# Side-chain edits in a nanobody against a Pasteurella DUF551 protein

A cysteine in a short helical stretch, neighbored by strands and loops bearing charged and nonpolar side chains, marks this site on the DUF551 domain-containing protein from Pasteurella. Every structure and binding outcome below was computed, and none was measured.

Target sequence: MDNNGWISVKERFPKPDQDVLVATWTGSKYAIGFATYKKHYGSMRFIEPNYEYYGVCEVATKCDFWRELPEPPKTPENNL

Starting nanobody (VHH): QVQLVESGGGLVQAGGSLRLSCAASGSISSINNLGWYRQAPGKQRELVAVIIGGDDLVYADSVEGRSTISSDNAKNTVYLQLSSLKPEDTAVYYCNAAKITGDFIRERKHYWGQGTQVTVSS

Structure prediction before any mutation:
Amino acid sequence: MDNNGWISVKERFPKPDQDVLVATWTGSKYAIGFATYKKHYGSMRFIEPNYEYYGVCEVATKCDFWRELPEPPKTPENNL
Amino acid sequence: QVQLVESGGGLVQAGGSLRLSCAASGSISSINNLGWYRQAPGKQRELVAVIIGGDDLVYADSVEGRSTISSDNAKNTVYLQLSSLKPEDTAVYYCNAAKITGDFIRERKHYWGQGTQVTVSS
């Protein structure tokens, strides 16, 4: 099912250590963000970037859908 | 907007058990991360256990095998059962709820209780 590239975790998970976009249901809408799919306390989880400002260790978020990161923008033509 | 009140702390002998409760003033069914942290004197606050997305349970290594986190959505309450308690478990235990409030998951609001003291005598 085409969902703008969003993949349900019920269908499949990312590869270990893959960086992905995630979507999680907040109770009223999907919120999106960036996470790494990696081992966290004995299980694979979606781990947000470290936010040292909060004084809290790695933050895991629930993922309902994930998406591949886009390829980078094309390198400018080398006309030099 | 969400108020959290911890209870169930106290003095207990090593090897004993306690059940901590955290009553929320509003529904916990929409809370993205719900759990327990603790802080011993002179130490930084540390994770004890958290429920992610209502059904994914995380335990710190220091309490794994000796603790169980659970929730009761009908009562808007989260529980932490501690067993085989050790003197190093002595701390103020805080309930925490994190709710995503915007279009981005990093836009979180954290709610903390005032804490409940757990003291484990040797």

Numbering is sequential along each chain and follows no antibody scheme. Each step edited the nanobody's parent sequence, the best design so far, and was compared with it.

## 1. p.Ile105Val

Binder Ile105, in CDR3, lay against target Ala31, Ile32, Gly33, Glu48 and Thr61, with a main-chain hydrogen bond to Ile32. Valine left predicted binding essentially unchanged and was not adopted. It preserved all these contacts, suggesting that a smaller branched side chain sufficed.

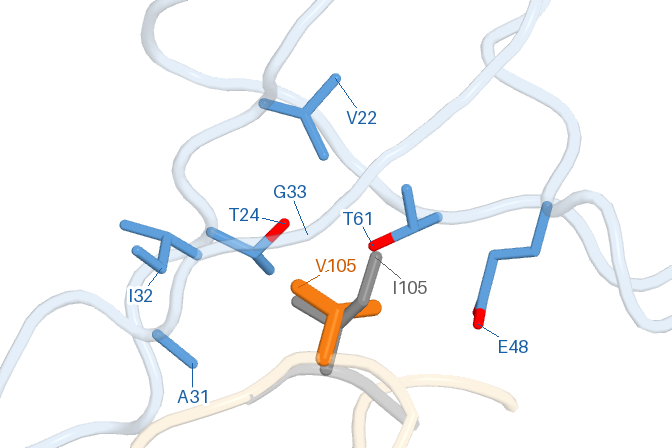
Binder p.Ile105Val near target Ala31, Ile32, Gly33, Glu48 and Thr61, with the old side chain gray, the new one orange and target residues blue. Each close-up shows one of several predicted models, with close polar atoms joined by dashes; a bond that most other predictions lack is treated as absent in the text.

## 2. p.Arg108Gly

Binder Arg108, in CDR3, formed a salt bridge with target Glu48. The glycine variant underperformed in silico and was discarded. Gly108 had no stable contact, and binder Leu57 lost its main-chain hydrogen bond to target Arg45. Glycine's flexibility may have unsettled the loop.

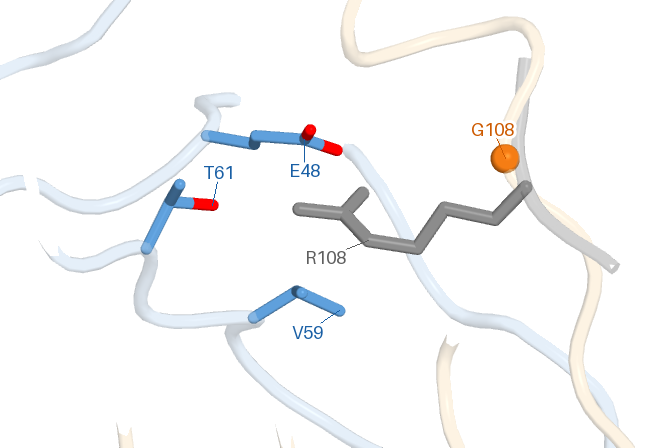
Binder p.Arg108Gly with target Glu48, Val59 and Thr61.

## 3. p.Arg108Ser

Serine replaced the same binder arginine, the partner of target Glu48. Predicted binding held about level, and the parent sequence stood. Serine also gave up the salt bridge and the Arg45 hydrogen bond, so those losses alone probably did not explain the glycine result.

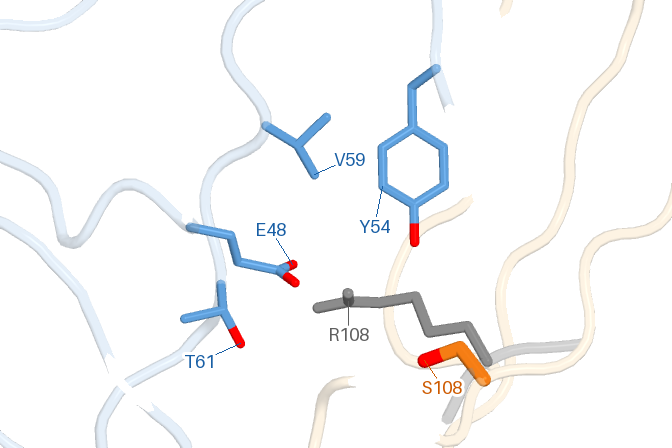
Binder p.Arg108Ser with target Glu48, Tyr54, Val59 and Thr61.

## 4. p.Gly102Asp

Binder Gly102, in CDR3, grazed target Lys29 and Ala31. Aspartate was predicted to diminish binding and was rejected. It only brushed Ala31, while binder Ile52 lost its packing on target Thr61 and Lys62. A side chain here may have disturbed how the loop sat.

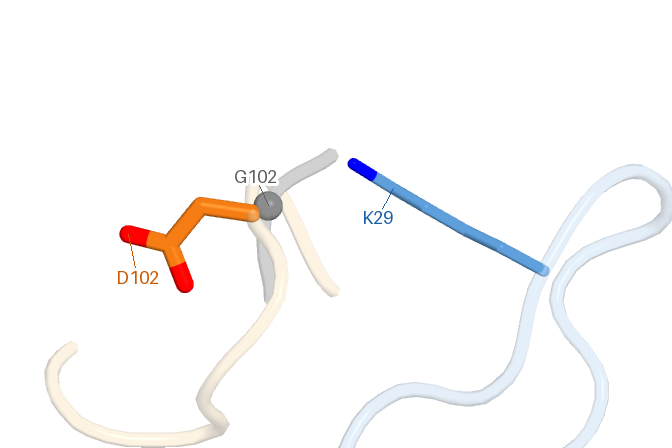
Binder p.Gly102Asp with target Lys29.

## 5. p.Gly53Leu

Binder Gly53, in CDR2, made slight contact with target Lys62. The leucine variant was predicted to bind worse and was dropped. Leu53 packed against Lys62, but binder Asn33 lost its hydrogen bond to the target Ala60 backbone, possibly because the added bulk displaced neighboring residues.

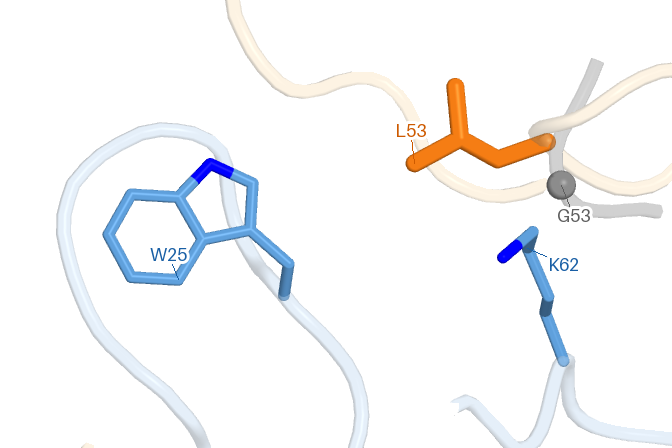
Binder p.Gly53Leu with target Trp25 and Lys62.

## 6. p.Asp56Glu + p.Ile100Thr + p.Arg108Gln

Binder Asp56 (CDR2) paired with target Arg45, binder Ile100 (CDR3) rested on target Thr26, and binder Arg108 paired with target Glu48. The combination underperformed severely in silico and was discarded. Glu56 and Thr100 kept their predecessors' contacts, whereas Gln108 only skimmed target Glu48, Tyr53 and Tyr54. Since serine had been tolerated at 108, the lost salt bridge did not readily explain so large a drop.

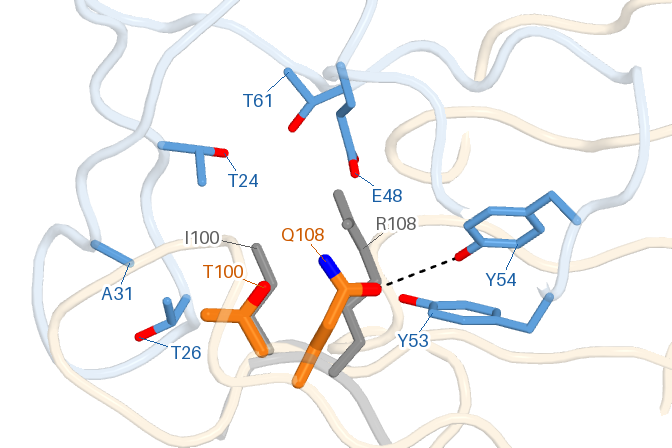
Binder p.Arg108Gln and p.Ile100Thr with target Thr26, Glu48, Tyr53 and Tyr54.

## 7. p.Gly102Trp

Tryptophan replaced binder Gly102, which lightly touched target Lys29 and Ala31. This variant was predicted to bind worse and was not kept. The ring packed on target Ile32 and Gly33, but the pose shifted and CDR2 lost contacts with target Arg45. Together with step 4, this suggested a preference for glycine's small size or backbone freedom.

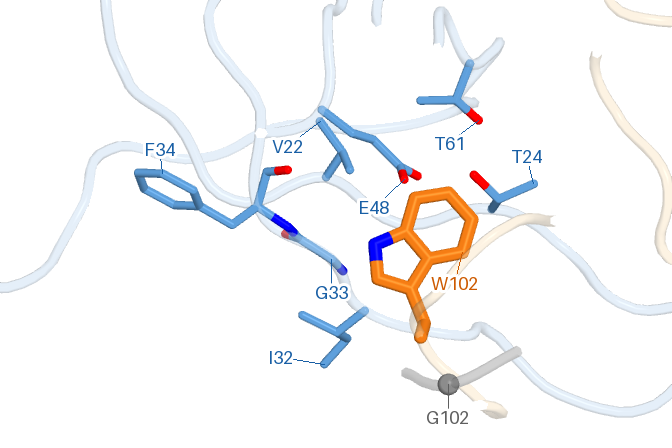
Binder p.Gly102Trp near target Ile32 and Gly33, with the old binder superimposed on the new pose.

## 8. p.Gly53Glu

Glutamate replaced binder Gly53, at the edge of target Lys62. The edit was predicted to diminish binding, so glycine stayed. Glu53 packed on the lysine without forming a salt bridge. As with leucine, the bond from binder Asn33 to target Ala60 disappeared, pointing to crowding more than charge.

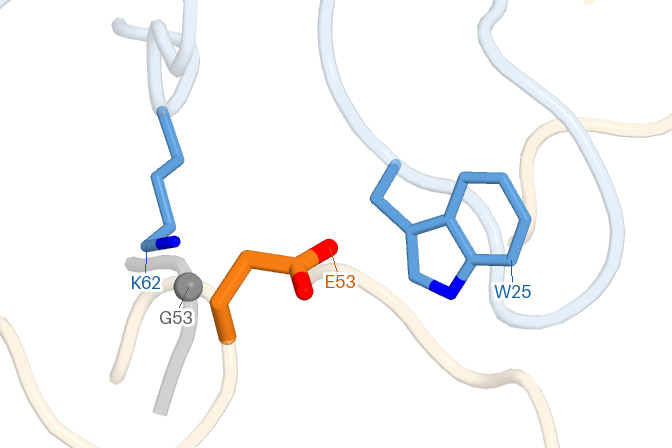
Binder p.Gly53Glu with target Trp25 and Lys62.

## 9. p.Phe104Ala

Binder Phe104, in CDR3, leaned on target Ile32. Alanine performed comparably in silico and was not carried forward. It made only glancing contact with target Ala31 and Ile32, while binder Ile105 gained packing on target Val22 and Thr24, which may have compensated for the missing ring.

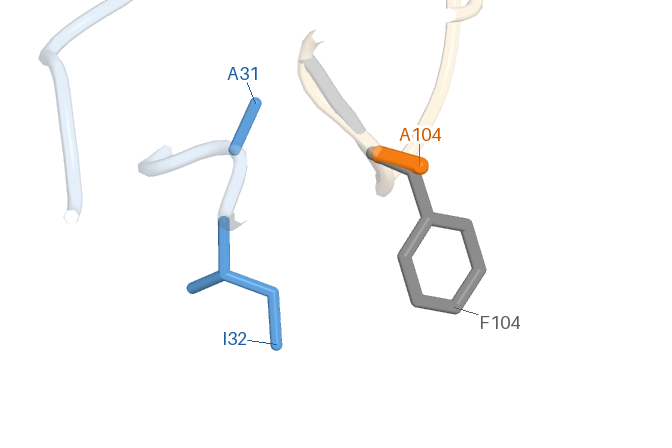
Binder p.Phe104Ala with target Ala31 and Ile32.

## 10. p.Ala98Arg

Binder Ala98, in CDR3, had no consistent target contact. Arginine was predicted to boost binding and entered the parent sequence. It formed a salt bridge with target Glu48 and a hydrogen bond to target Thr61. The long cationic side chain apparently reached polar groups that alanine could not, outweighing some lost contacts with target Arg45.

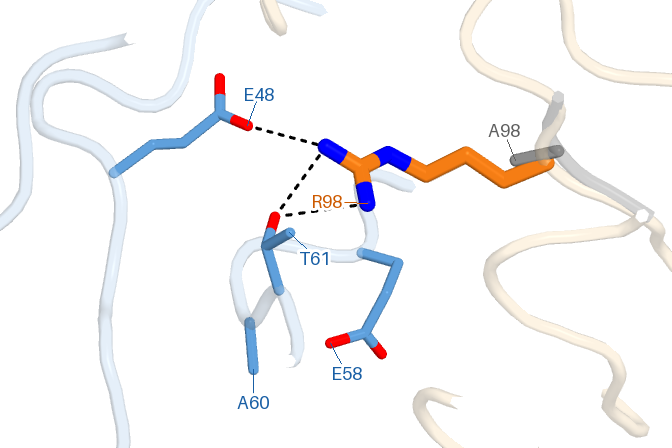
Binder p.Ala98Arg with target Glu48, Glu58, Ala60 and Thr61.

## 11. p.Asp103Glu

Binder Asp103, in CDR3, made a salt bridge with target Lys29 and a main-chain hydrogen bond with target Ile32. Glutamate made little predicted difference, and aspartate was retained. Glu103 traded the salt bridge for packing on Lys29 but kept the main-chain bond, which may have mattered more.

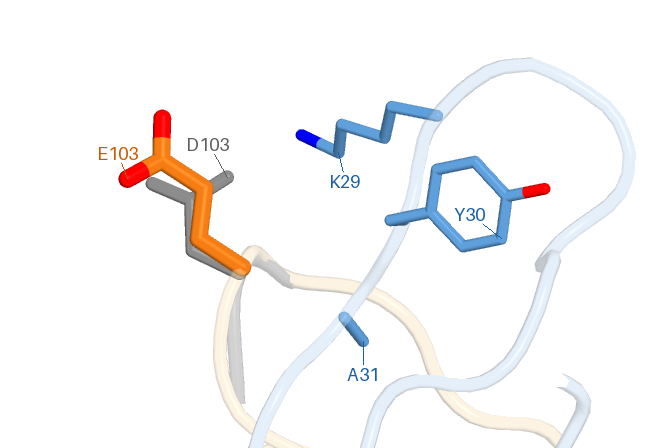
Binder p.Asp103Glu with target Lys29, Tyr30 and Ala31.

## 12. p.Ser29Asp + p.Phe104Tyr + p.Arg106Tyr

Binder Ser29 (CDR1) and Arg106 (CDR3) lacked steady contacts, while Phe104 packed on target Ile32. The variant outperformed the parent sequence in silico and replaced it. Tyr104 stayed on Ile32, Asp29 grazed target Gly27, and Tyr106 grazed target Glu48 and Tyr54.

Elsewhere, binder Arg98 lost its salt bridge, binder Tyr37 hydrogen-bonded to the target Cys57 backbone, and binder Leu47 and Val50 packed on target Val59. Closer seating on this helix may have helped, but no single edit could be credited.

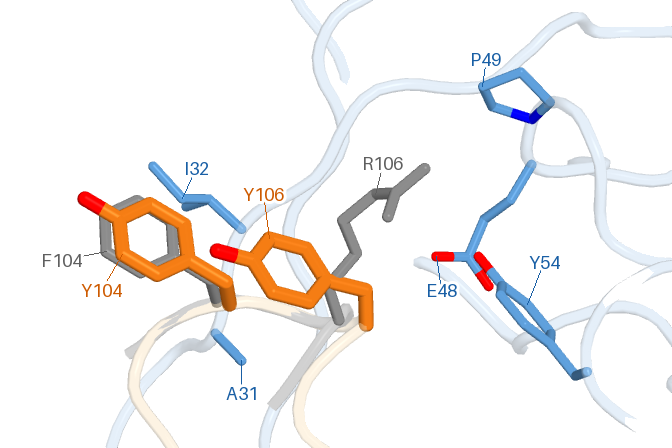
Binder p.Phe104Tyr and p.Arg106Tyr with target Ile32, Glu48 and Tyr54.

## 13. p.Ser30Tyr + p.Tyr104Ile + p.His110Asn

Binder Ser30 (CDR1) brushed target Thr26, and binder Tyr104 lay on target Ile32. Binder His110 (CDR3) packed on target Val56 and hydrogen-bonded to target Glu58. The variant was predicted to bind far worse and was rejected. Binder Tyr30 packed against target Trp25, Thr26 and Gly27, but Ile104 made only faint contact and Asn110 had no stable partner. The helix contacts gained in step 12 also vanished, a plausible contributor.

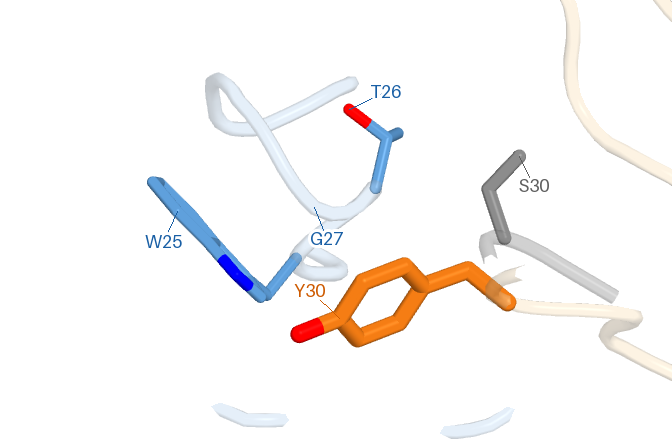
Binder p.Ser30Tyr with target Trp25, Thr26 and Gly27.

## 14. p.Ile52Val + p.Asp56Leu + p.Tyr59Arg

In CDR2, binder Ile52 packed along target Val59 through Lys62, binder Asp56 paired with target Arg45, and binder Tyr59 skimmed target Tyr41. These edits were predicted to diminish binding sharply and were discarded. No reliable binding orientation emerged, so new contacts could not be assigned. Leucine cannot form a salt bridge and valine offers less packing surface, but the cause remained unresolved.

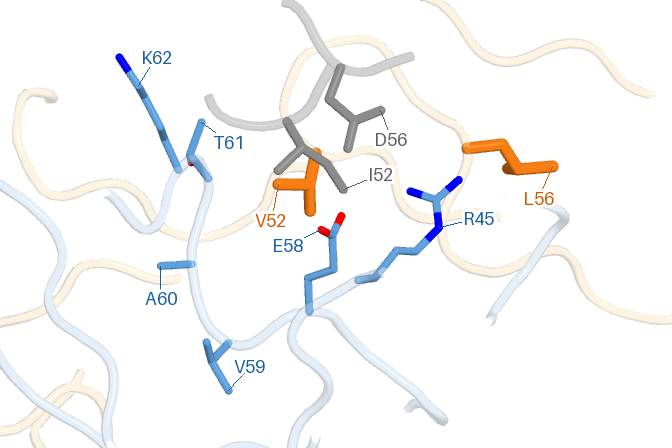
Binder p.Ile52Val and p.Asp56Leu with target Arg45, Val59, Ala60, Thr61 and Lys62.

## 15. p.Asp55Tyr + p.Ile100Thr + p.His110Leu

Binder Asp55 (CDR2) formed a salt bridge with target Lys62, binder Ile100 rested on target Thr26, and binder His110 engaged target Val56 and Glu58. In silico, the variant underperformed by a wide margin, leaving the parent sequence in place. Tyr55 found no steady partner, Thr100 stayed on Thr26, and Leu110 packed on target Tyr53 and Tyr54. The same helix contacts disappeared as in step 13, hinting at a role for His110 without isolating it.

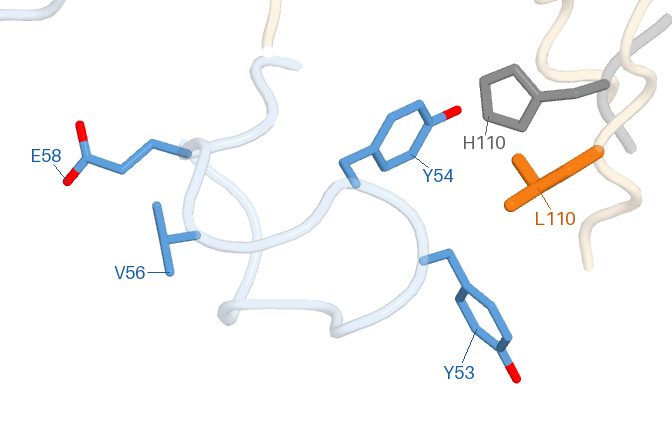
Binder p.His110Leu with target Tyr53, Tyr54, Val56 and Glu58.

## 16. p.Val58Tyr

Binder Val58, in CDR2, packed against target Tyr41 and Arg45. The tyrosine variant was predicted to bind better and became the parent sequence. Its ring spanned target Tyr41 and Val56. Target Cys57 lost its contacts with binder Tyr37 but gained a backbone hydrogen bond from binder Asn33 and packing from binder Val50. The larger side chain probably bridged loop and helix better than valine.

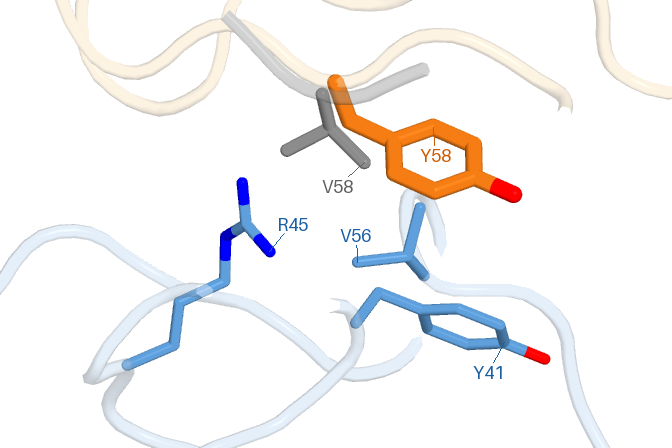
Binder p.Val58Tyr with target Tyr41, Arg45 and Val56.

## The resulting design and the target's preferences

The best design carried p.Ser29Asp + p.Val58Tyr + p.Ala98Arg + p.Phe104Tyr + p.Arg106Tyr. It was predicted to bind far better than the starting nanobody, with a confidently modelled interface.

Final sequence: QVQLVESGGGLVQAGGSLRLSCAASGSIDSINNLGWYRQAPGKQRELVAVIIGGDDLYYADSVEGRSTISSDNAKNTVYLQLSSLKPEDTAVYYCNARKITGDYIYERKHYWGQGTQVTVSS

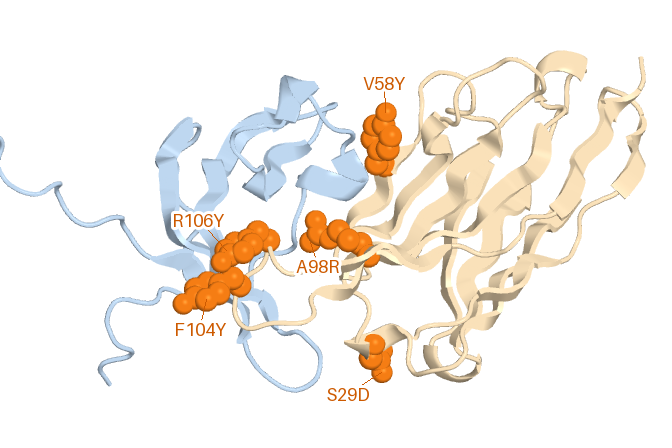
The final complex, with the target pale blue, the binder pale orange and side chains that differ from the start as orange spheres.

The predictions favored a binder that gripped both the target's Ala31–Gly33 strand and its Val56–Thr61 stretch. On the strand, binder positions 103 and 105 made main-chain bonds to target Ile32. Either acidic residue served at 103 and either isoleucine or valine at 105, while a ring at 104 appeared optional.

Around the helix, the predictions favored arginine at binder position 98, which finally hydrogen-bonded to target Thr61 and the backbones of Cys57, Glu58 and Ala60. They also favored tyrosine at 58, against target Tyr41 and Val56. Binder Asn33 added hydrogen bonds, and binder Leu47, Val50 and Ile52 supplied nonpolar packing. Binder Asp56 and Arg108 paired with target Arg45 and Glu48, respectively, although serine was tolerated at 108.

The predictions argued against replacing binder Gly53 or Gly102 with larger residues, and against glycine at 108. Changes to binder Ile52, Asp55, Asp56, Ile100 and His110 also warranted caution, though these were tested only in combinations.